# Side-chain changes in a minibinder against a bacterial archease domain

The starting design is a 72-residue minibinder whose two helices lie against a bacterial archease domain-containing protein.

Target: MRQPRHRFGEHTGEVELTVEAPSLAALFEEAARALAELQAEDAGGAPTRSEERITLTSSDRDALLVDWLNELVYHGEVNKCVYADVTVARIDERELEAIVRGREPLAPRTAVKAATWHGLRIRSCDDGVEATVVLDV

Starting design: SEFERVRQQALVRNEILKFQLERQYGLTAETLAELGDSEEDEERARKQEAHLAELAEKIKIASARIEELERQ

Predicted starting complex, target first:
Amino acid sequence: MRQPRHRFGEHTGEVELTVEAPSLAALFEEAARALAELQAEDAGGAPTRSEERITLTSSDRDALLVDWLNELVYHGEVNKCVYADVTVARIDERELEAIVRGREPLAPRTAVKAATWHGLRIRSCDDGVEATVVLDV
Amino acid sequence: SEFERVRQQALVRNEILKFQLERQYGLTAETLAELGDSEEDEERARKQEAHLAELAEKIKIASARIEELERQ
Repeated sequence: MRQPRHRFGEHTGEVELTVEAPSLAALFEEAARALAELQAEDAGGAPTRSEERITLTSSDRDALLVDWLNELVYHGEVNKCVYADVTVARIDERELEAIVRGREPLAPRTAVKAATWHGLRIRSCDDGVEATVVLDV
Repeated sequence: SEFERVRQQALVRNEILKFQLERQYGLTAETLAELGDSEEDEERARKQEAHLAELAEKIKIASARIEELERQ
């Protein structure tokens, strides 16, 4: 299994995020890290300011990924945080339980409005999973 | 009070769900305009519509919870 990683692609008003990881749990963790990186430049920002448990139920893993990223956007807006420190405690094709730890960004970058269904895809292979998701910015 | 905090939390959740539904609805139109004829694109469109229905149902549940809390 390869280490989790991500990359961004540019579009007007949109950012395409591609993530790969050895498992679905690691994929969701890396997607959260990528979202936080896009939202703020200061990866070494202030210590954890909040800790929250997120539990989600969705009809399939595509919907679950969209709900996950949008939940992080929502909590970030309410708590004025970015969530680079995420642990997925449990995940399957329809349910997620995670602990997320927020920090106040010192150097905000991109305001993310939503994760979208545009071109959304999660693919499994023998050595892991890959996803592409478009973010509205 | 504890009751007021729970009620306010439910109100905030309902607002966020409505915002997400409206945004996803607009983006659905853009996605459909870009669809190819592949089976994968059709499956994604079906999942997206199911997801919109899920958001609508979650909003209904959250609204009912708010009404219940206000009767207490």

The first helix runs from target Tyr74 past Lys113 and Asp136 to His118. The second covers target Trp117 and the acidic residues Asp60, Asp62 and Asp67. All structures and binding effects here come from computation, not measurement. Each step is compared with the working design, the best so far.

## Leu27Ile and Lys47Asn

Binder Leu27 rests on target Thr116, while binder Lys47 lies against target Asp60 and Trp117 and forms a salt bridge with Asp62. Changing both is expected to reduce affinity, and the pair is dropped. The variant cannot be placed reliably, so its contacts offer no explanation.

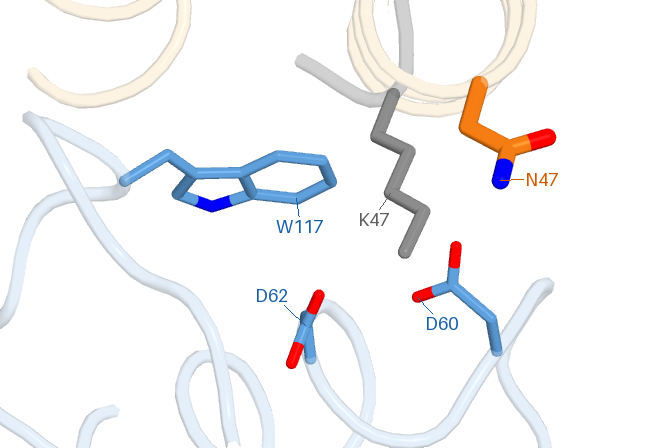
Lys47Asn near Asp60, Asp62 and Trp117, with the old side chain gray, the new one orange and target residues blue. These views use one predicted model apiece and draw its polar contacts as dashes; only those that persist from model to model count as bonds in the text.

## Thr31Tyr

Binder Thr31 only grazes target His118. With tyrosine here the design is far more likely to bind, by the model, and it becomes the working design. The ring lies against target Trp117 and His118, probably covering surface that threonine cannot reach. The binder also moves, bringing its Arg13 and Ile16 onto target Val78 and giving up the salt bridge from Arg13 to target Glu71.

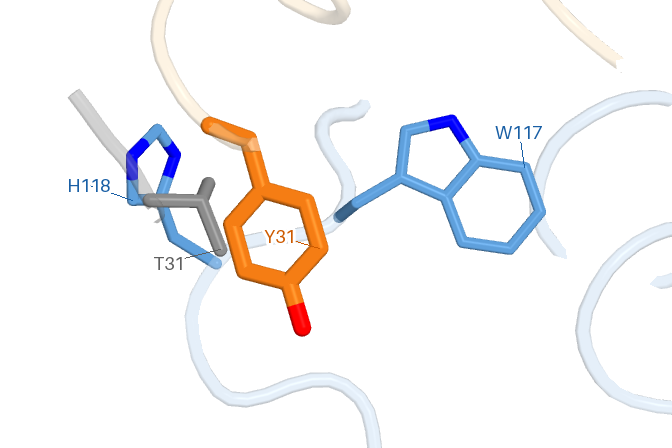
Thr31Tyr beside target Trp117 and His118.

## Arg13His

Binder Arg13 touches target Val78 and makes a backbone hydrogen bond with Tyr74. Histidine is expected to reduce affinity sharply, so arginine stays. His13 still meets Val78 but lacks the hydrogen bond, which may depend on arginine's reach.

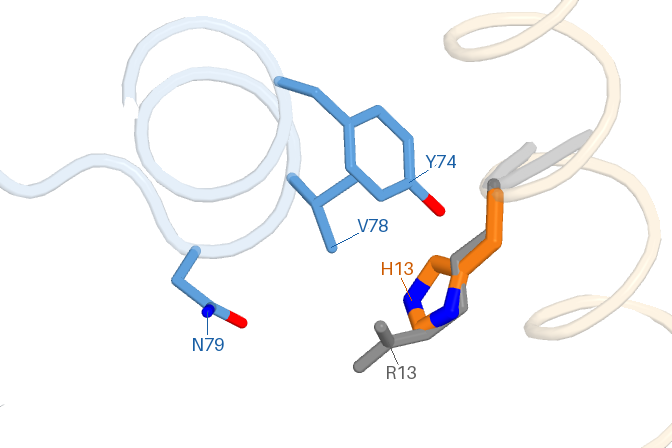
Arg13His with target Tyr74, Val78 and Asn79.

## Tyr31Phe

This change removes the hydroxyl from binder Tyr31, which sits against target Trp117 and His118. By the model, the variant is much less likely to bind, and it is discarded. Phenylalanine touches the same residues, so the hydroxyl seems to matter in a way the contacts do not reveal.

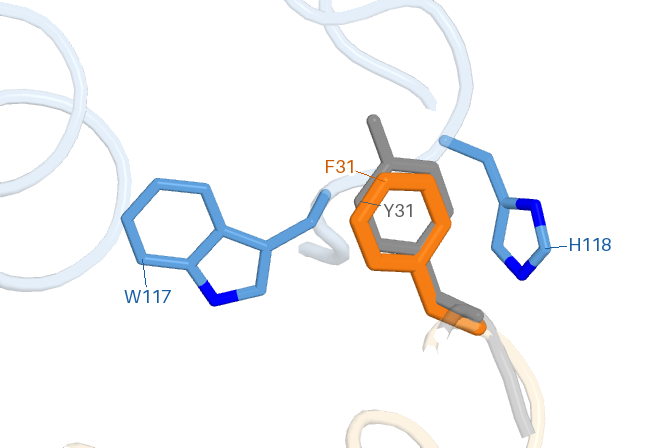
Tyr31Phe next to target Trp117 and His118.

## Ile16Leu

Binder Ile16 nestles among target Tyr74, Glu77 and Val78. Its isomer leucine is expected to reduce affinity greatly and is not kept. Of these neighbors Leu16 retains only Tyr74, and the binder slips, pulling its Leu17 and Gln20 off that ring. Isoleucine's branching near the backbone probably fits this patch better.

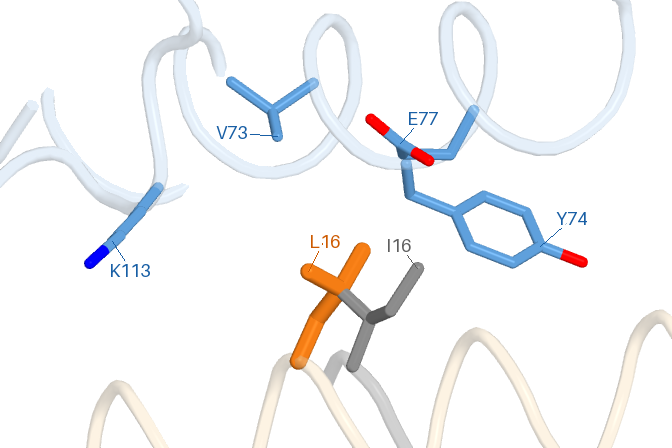
Ile16Leu near target Val73, Tyr74, Glu77 and Lys113, with the old binder laid onto the new pose.

## Arg23Glu and Tyr31Trp

Binder Arg23 lies against the similarly charged target Lys113, and binder Tyr31 spans target Trp117 and His118. Together the changes make binding far less likely, by the model, and neither is adopted. Glu23 brings a negative charge near target Asp136, Trp31 touches only His118, and binder Glu34 loses its hydrogen bond to that histidine. Either change could be responsible.

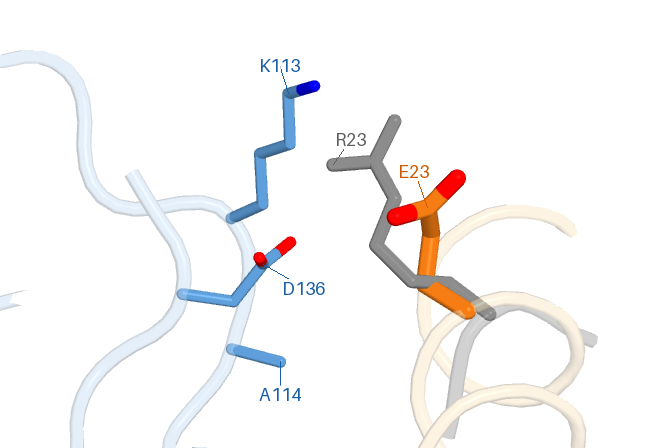
Arg23Glu among target Lys113, Ala114 and Asp136.

## Arg23Tyr and Glu39Ala

Binder Arg23 still sits by target Lys113, whereas binder Glu39 has no lasting contact with the target. The pair is expected to enhance affinity, and both enter the working design. Tyr23 lies against target Lys113, Ala114 and Asp136 and hydrogen bonds to Asp136. A neutral, polar ring plausibly suits this mix of charges. Ala39 stays clear of the target, though this step cannot separate the two effects.

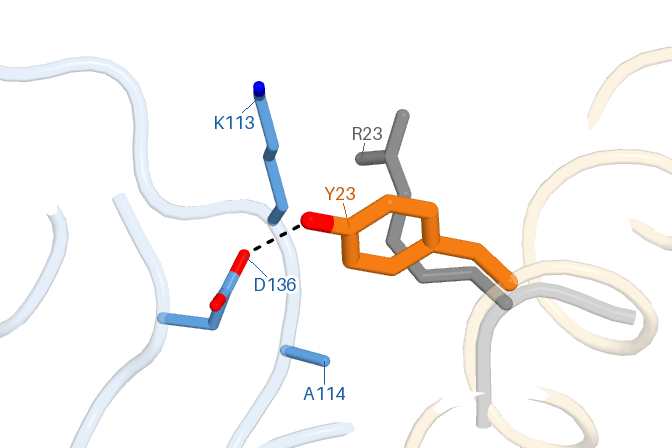
Arg23Tyr with target Lys113, Ala114 and Asp136.

## Thr28Val

Binder Thr28 brushes target Trp117. Valine leaves predicted affinity about the same, and threonine remains. The similarly shaped Val28 touches the ring just as lightly, suggesting that the threonine hydroxyl contributes little.

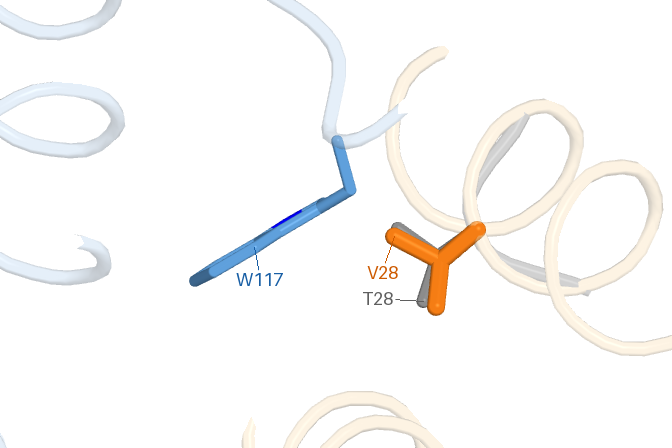
Thr28Val beside target Trp117.

## Tyr23Val

Binder Tyr23 covers target Lys113 and Ala114 and hydrogen bonds to Asp136. A large drop in affinity is expected with valine, so tyrosine is retained. The binder adopts another pose, in which Val23 meets only Asp136. Valine is probably too short to span the site, and its side chain cannot hydrogen bond.

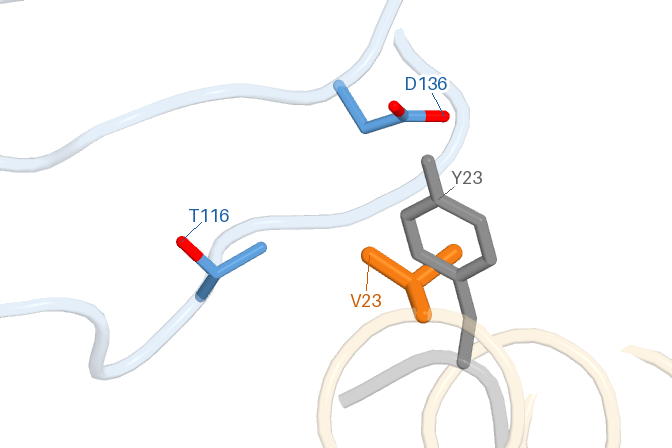
Tyr23Val near target Thr116 and Asp136, with the old binder laid onto the new pose.

## Lys47His

In the working design, binder Lys47 forms a salt bridge with target Asp60. The histidine variant is less likely to bind, by the model, and is set aside. His47 makes no persistent contact, presumably because it is shorter and mostly uncharged.

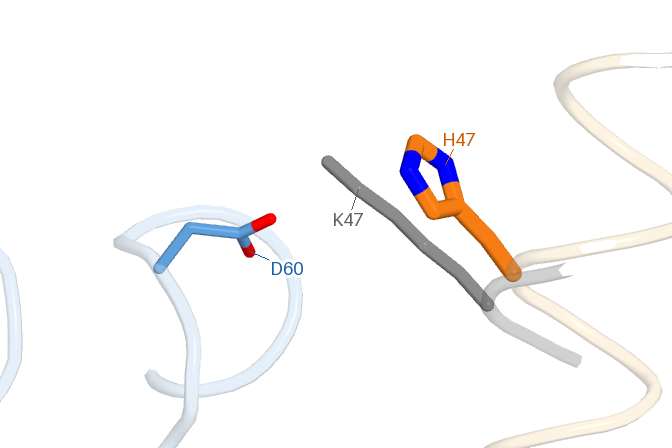
Lys47His near target Asp60.

## Glu34Lys

This step reverses the charge of binder Glu34, which hydrogen bonds to target His118. The change is expected to reduce affinity substantially and is not carried forward. The binder sits differently, with Lys34 off the target. Lysine cannot accept a hydrogen bond as glutamate can, which may contribute.

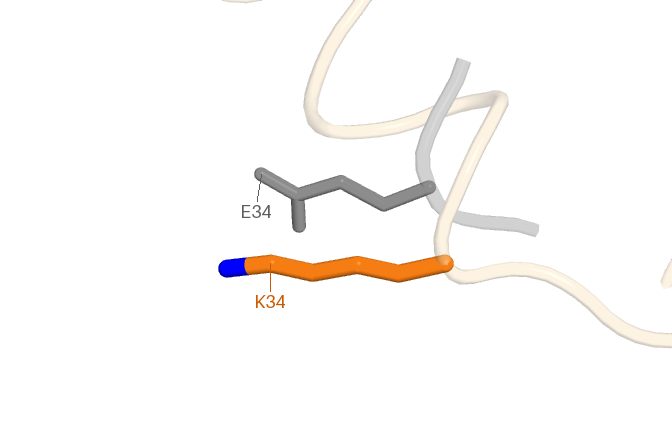
Glu34Lys, with the old binder laid onto the new pose and no target residue close enough to draw.

## Thr28Met and Tyr31Val

Binder Thr28 skims target Trp117, and binder Tyr31 rests on Trp117 and His118. By the model, replacing both leaves the design far less likely to bind, so the working design stands. The binder is repositioned, and neither new residue holds a contact. Losing tyrosine fits the earlier results at position 31, but methionine may share the blame.

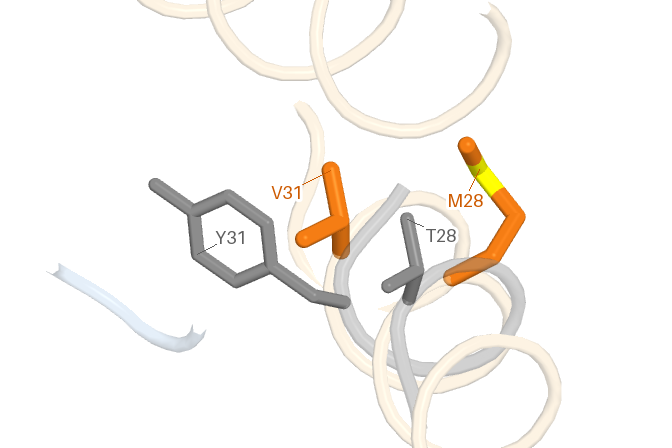
Tyr31Val and Thr28Met, with the old binder laid onto the new pose and no target residue within drawing range.

## Gln48Met

Binder Gln48 lies against target Trp117 and hydrogen bonds to it. Methionine is expected to enhance affinity and joins the working design. Met48 keeps the packing without the hydrogen bond, and its flexible, nonpolar chain may suit the indole ring better. Nearby, binder Lys47 moves its salt bridge from target Asp60 to Asp62, and binder Arg44 gains a hydrogen bond to the backbone of target Leu120.

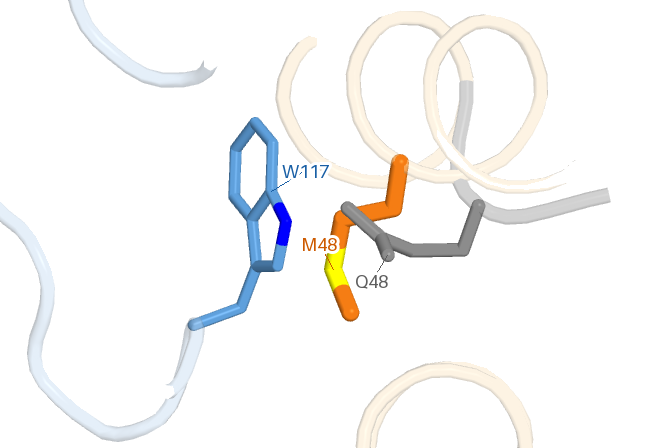
Gln48Met beside target Trp117.

## Gln20Leu

Binder Gln20 leans on target Tyr74. With leucine the design is about as likely to bind, by the model, and glutamine stays. Leu20 also meets Tyr74, while binder Ile16 loses touch with target Glu77. Either side chain appears adequate against this ring.

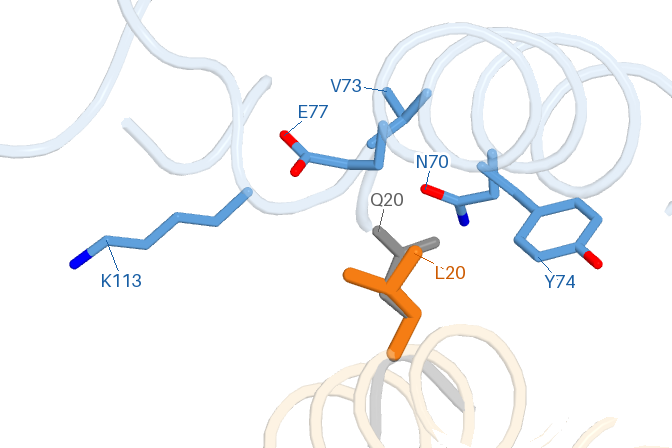
Gln20Leu with target Asn70, Val73, Tyr74, Glu77 and Lys113.

## Lys58Gln

Binder Lys58 now has only a faint contact with target Asp67. Little change in affinity is expected from glutamine, which is not adopted. Gln58 does not engage the target, so the lysine's contact was probably dispensable.

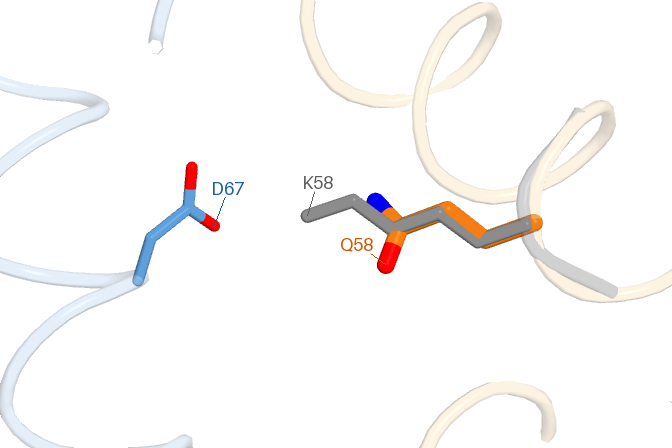
Lys58Gln near target Asp67.

## Tyr23Asp and Arg44Ser

Binder Tyr23 occupies the site formed by target Lys113, Ala114 and Asp136, and binder Arg44 hydrogen bonds to the backbone of target Trp117 and Leu120. The double change is expected to reduce affinity severely and is rejected. Asp23 puts a like charge near Asp136, Ser44 falls short of the target, and binder Glu54 loses its hydrogen bonds to target Ser59. Repulsion and lost anchoring may both contribute.

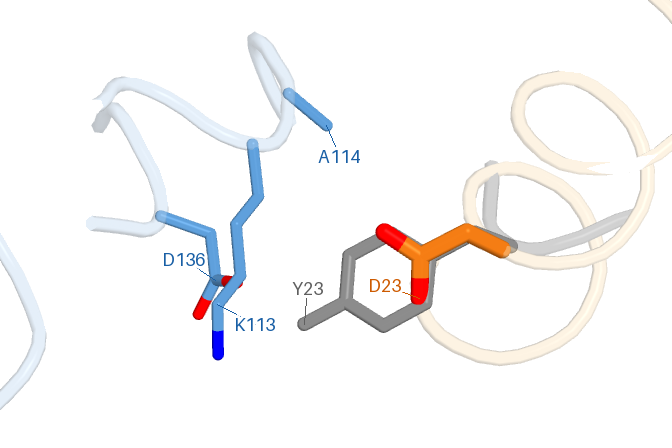
Tyr23Asp among target Lys113, Ala114 and Asp136.

## The final design

The best design overall carries Arg23Tyr, Thr31Tyr, Glu39Ala and Gln48Met. By the model, it is far more likely to bind than the starting design, and its interface is predicted with confidence.

Final design: SEFERVRQQALVRNEILKFQLEYQYGLTAEYLAELGDSAEDEERARKMEAHLAELAEKIKIASARIEELERQ

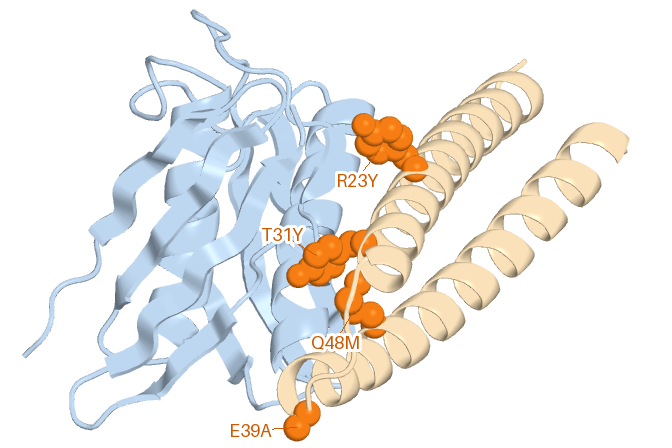
The final complex, with the target pale blue, the binder pale orange and side chains that differ from the start as orange spheres.

## What the target wants from a binder

The predictions favor a binder that surrounds target Trp117 and His118, with tyrosine at position 31 and methionine at 48. Even phenylalanine is a poor substitute for that tyrosine. Binder His51 also lies against Trp117 and hydrogen bonds to target Asp67, though it was never varied. At target Lys113 and Asp136, tyrosine at binder position 23 is favored, offering bulk and a hydrogen bond without charge. Around target Tyr74 and Val78, the preferred binder residues are a long arginine at 13 and a β-branched isoleucine at 16.

The predictions also favor keeping binder Lys47 by target Asp60 and Asp62, and Glu34, whose charge reversal fares badly. Binder Arg44 anchors the loop at target Leu120, although it was changed only in a pair. Binder positions 20, 28 and 58 tolerate the single changes tried. They weigh against small residues in place of either tyrosine, histidine at 13 or 47, leucine at 16 and, on evidence from paired changes, acidic side chains facing target Asp136.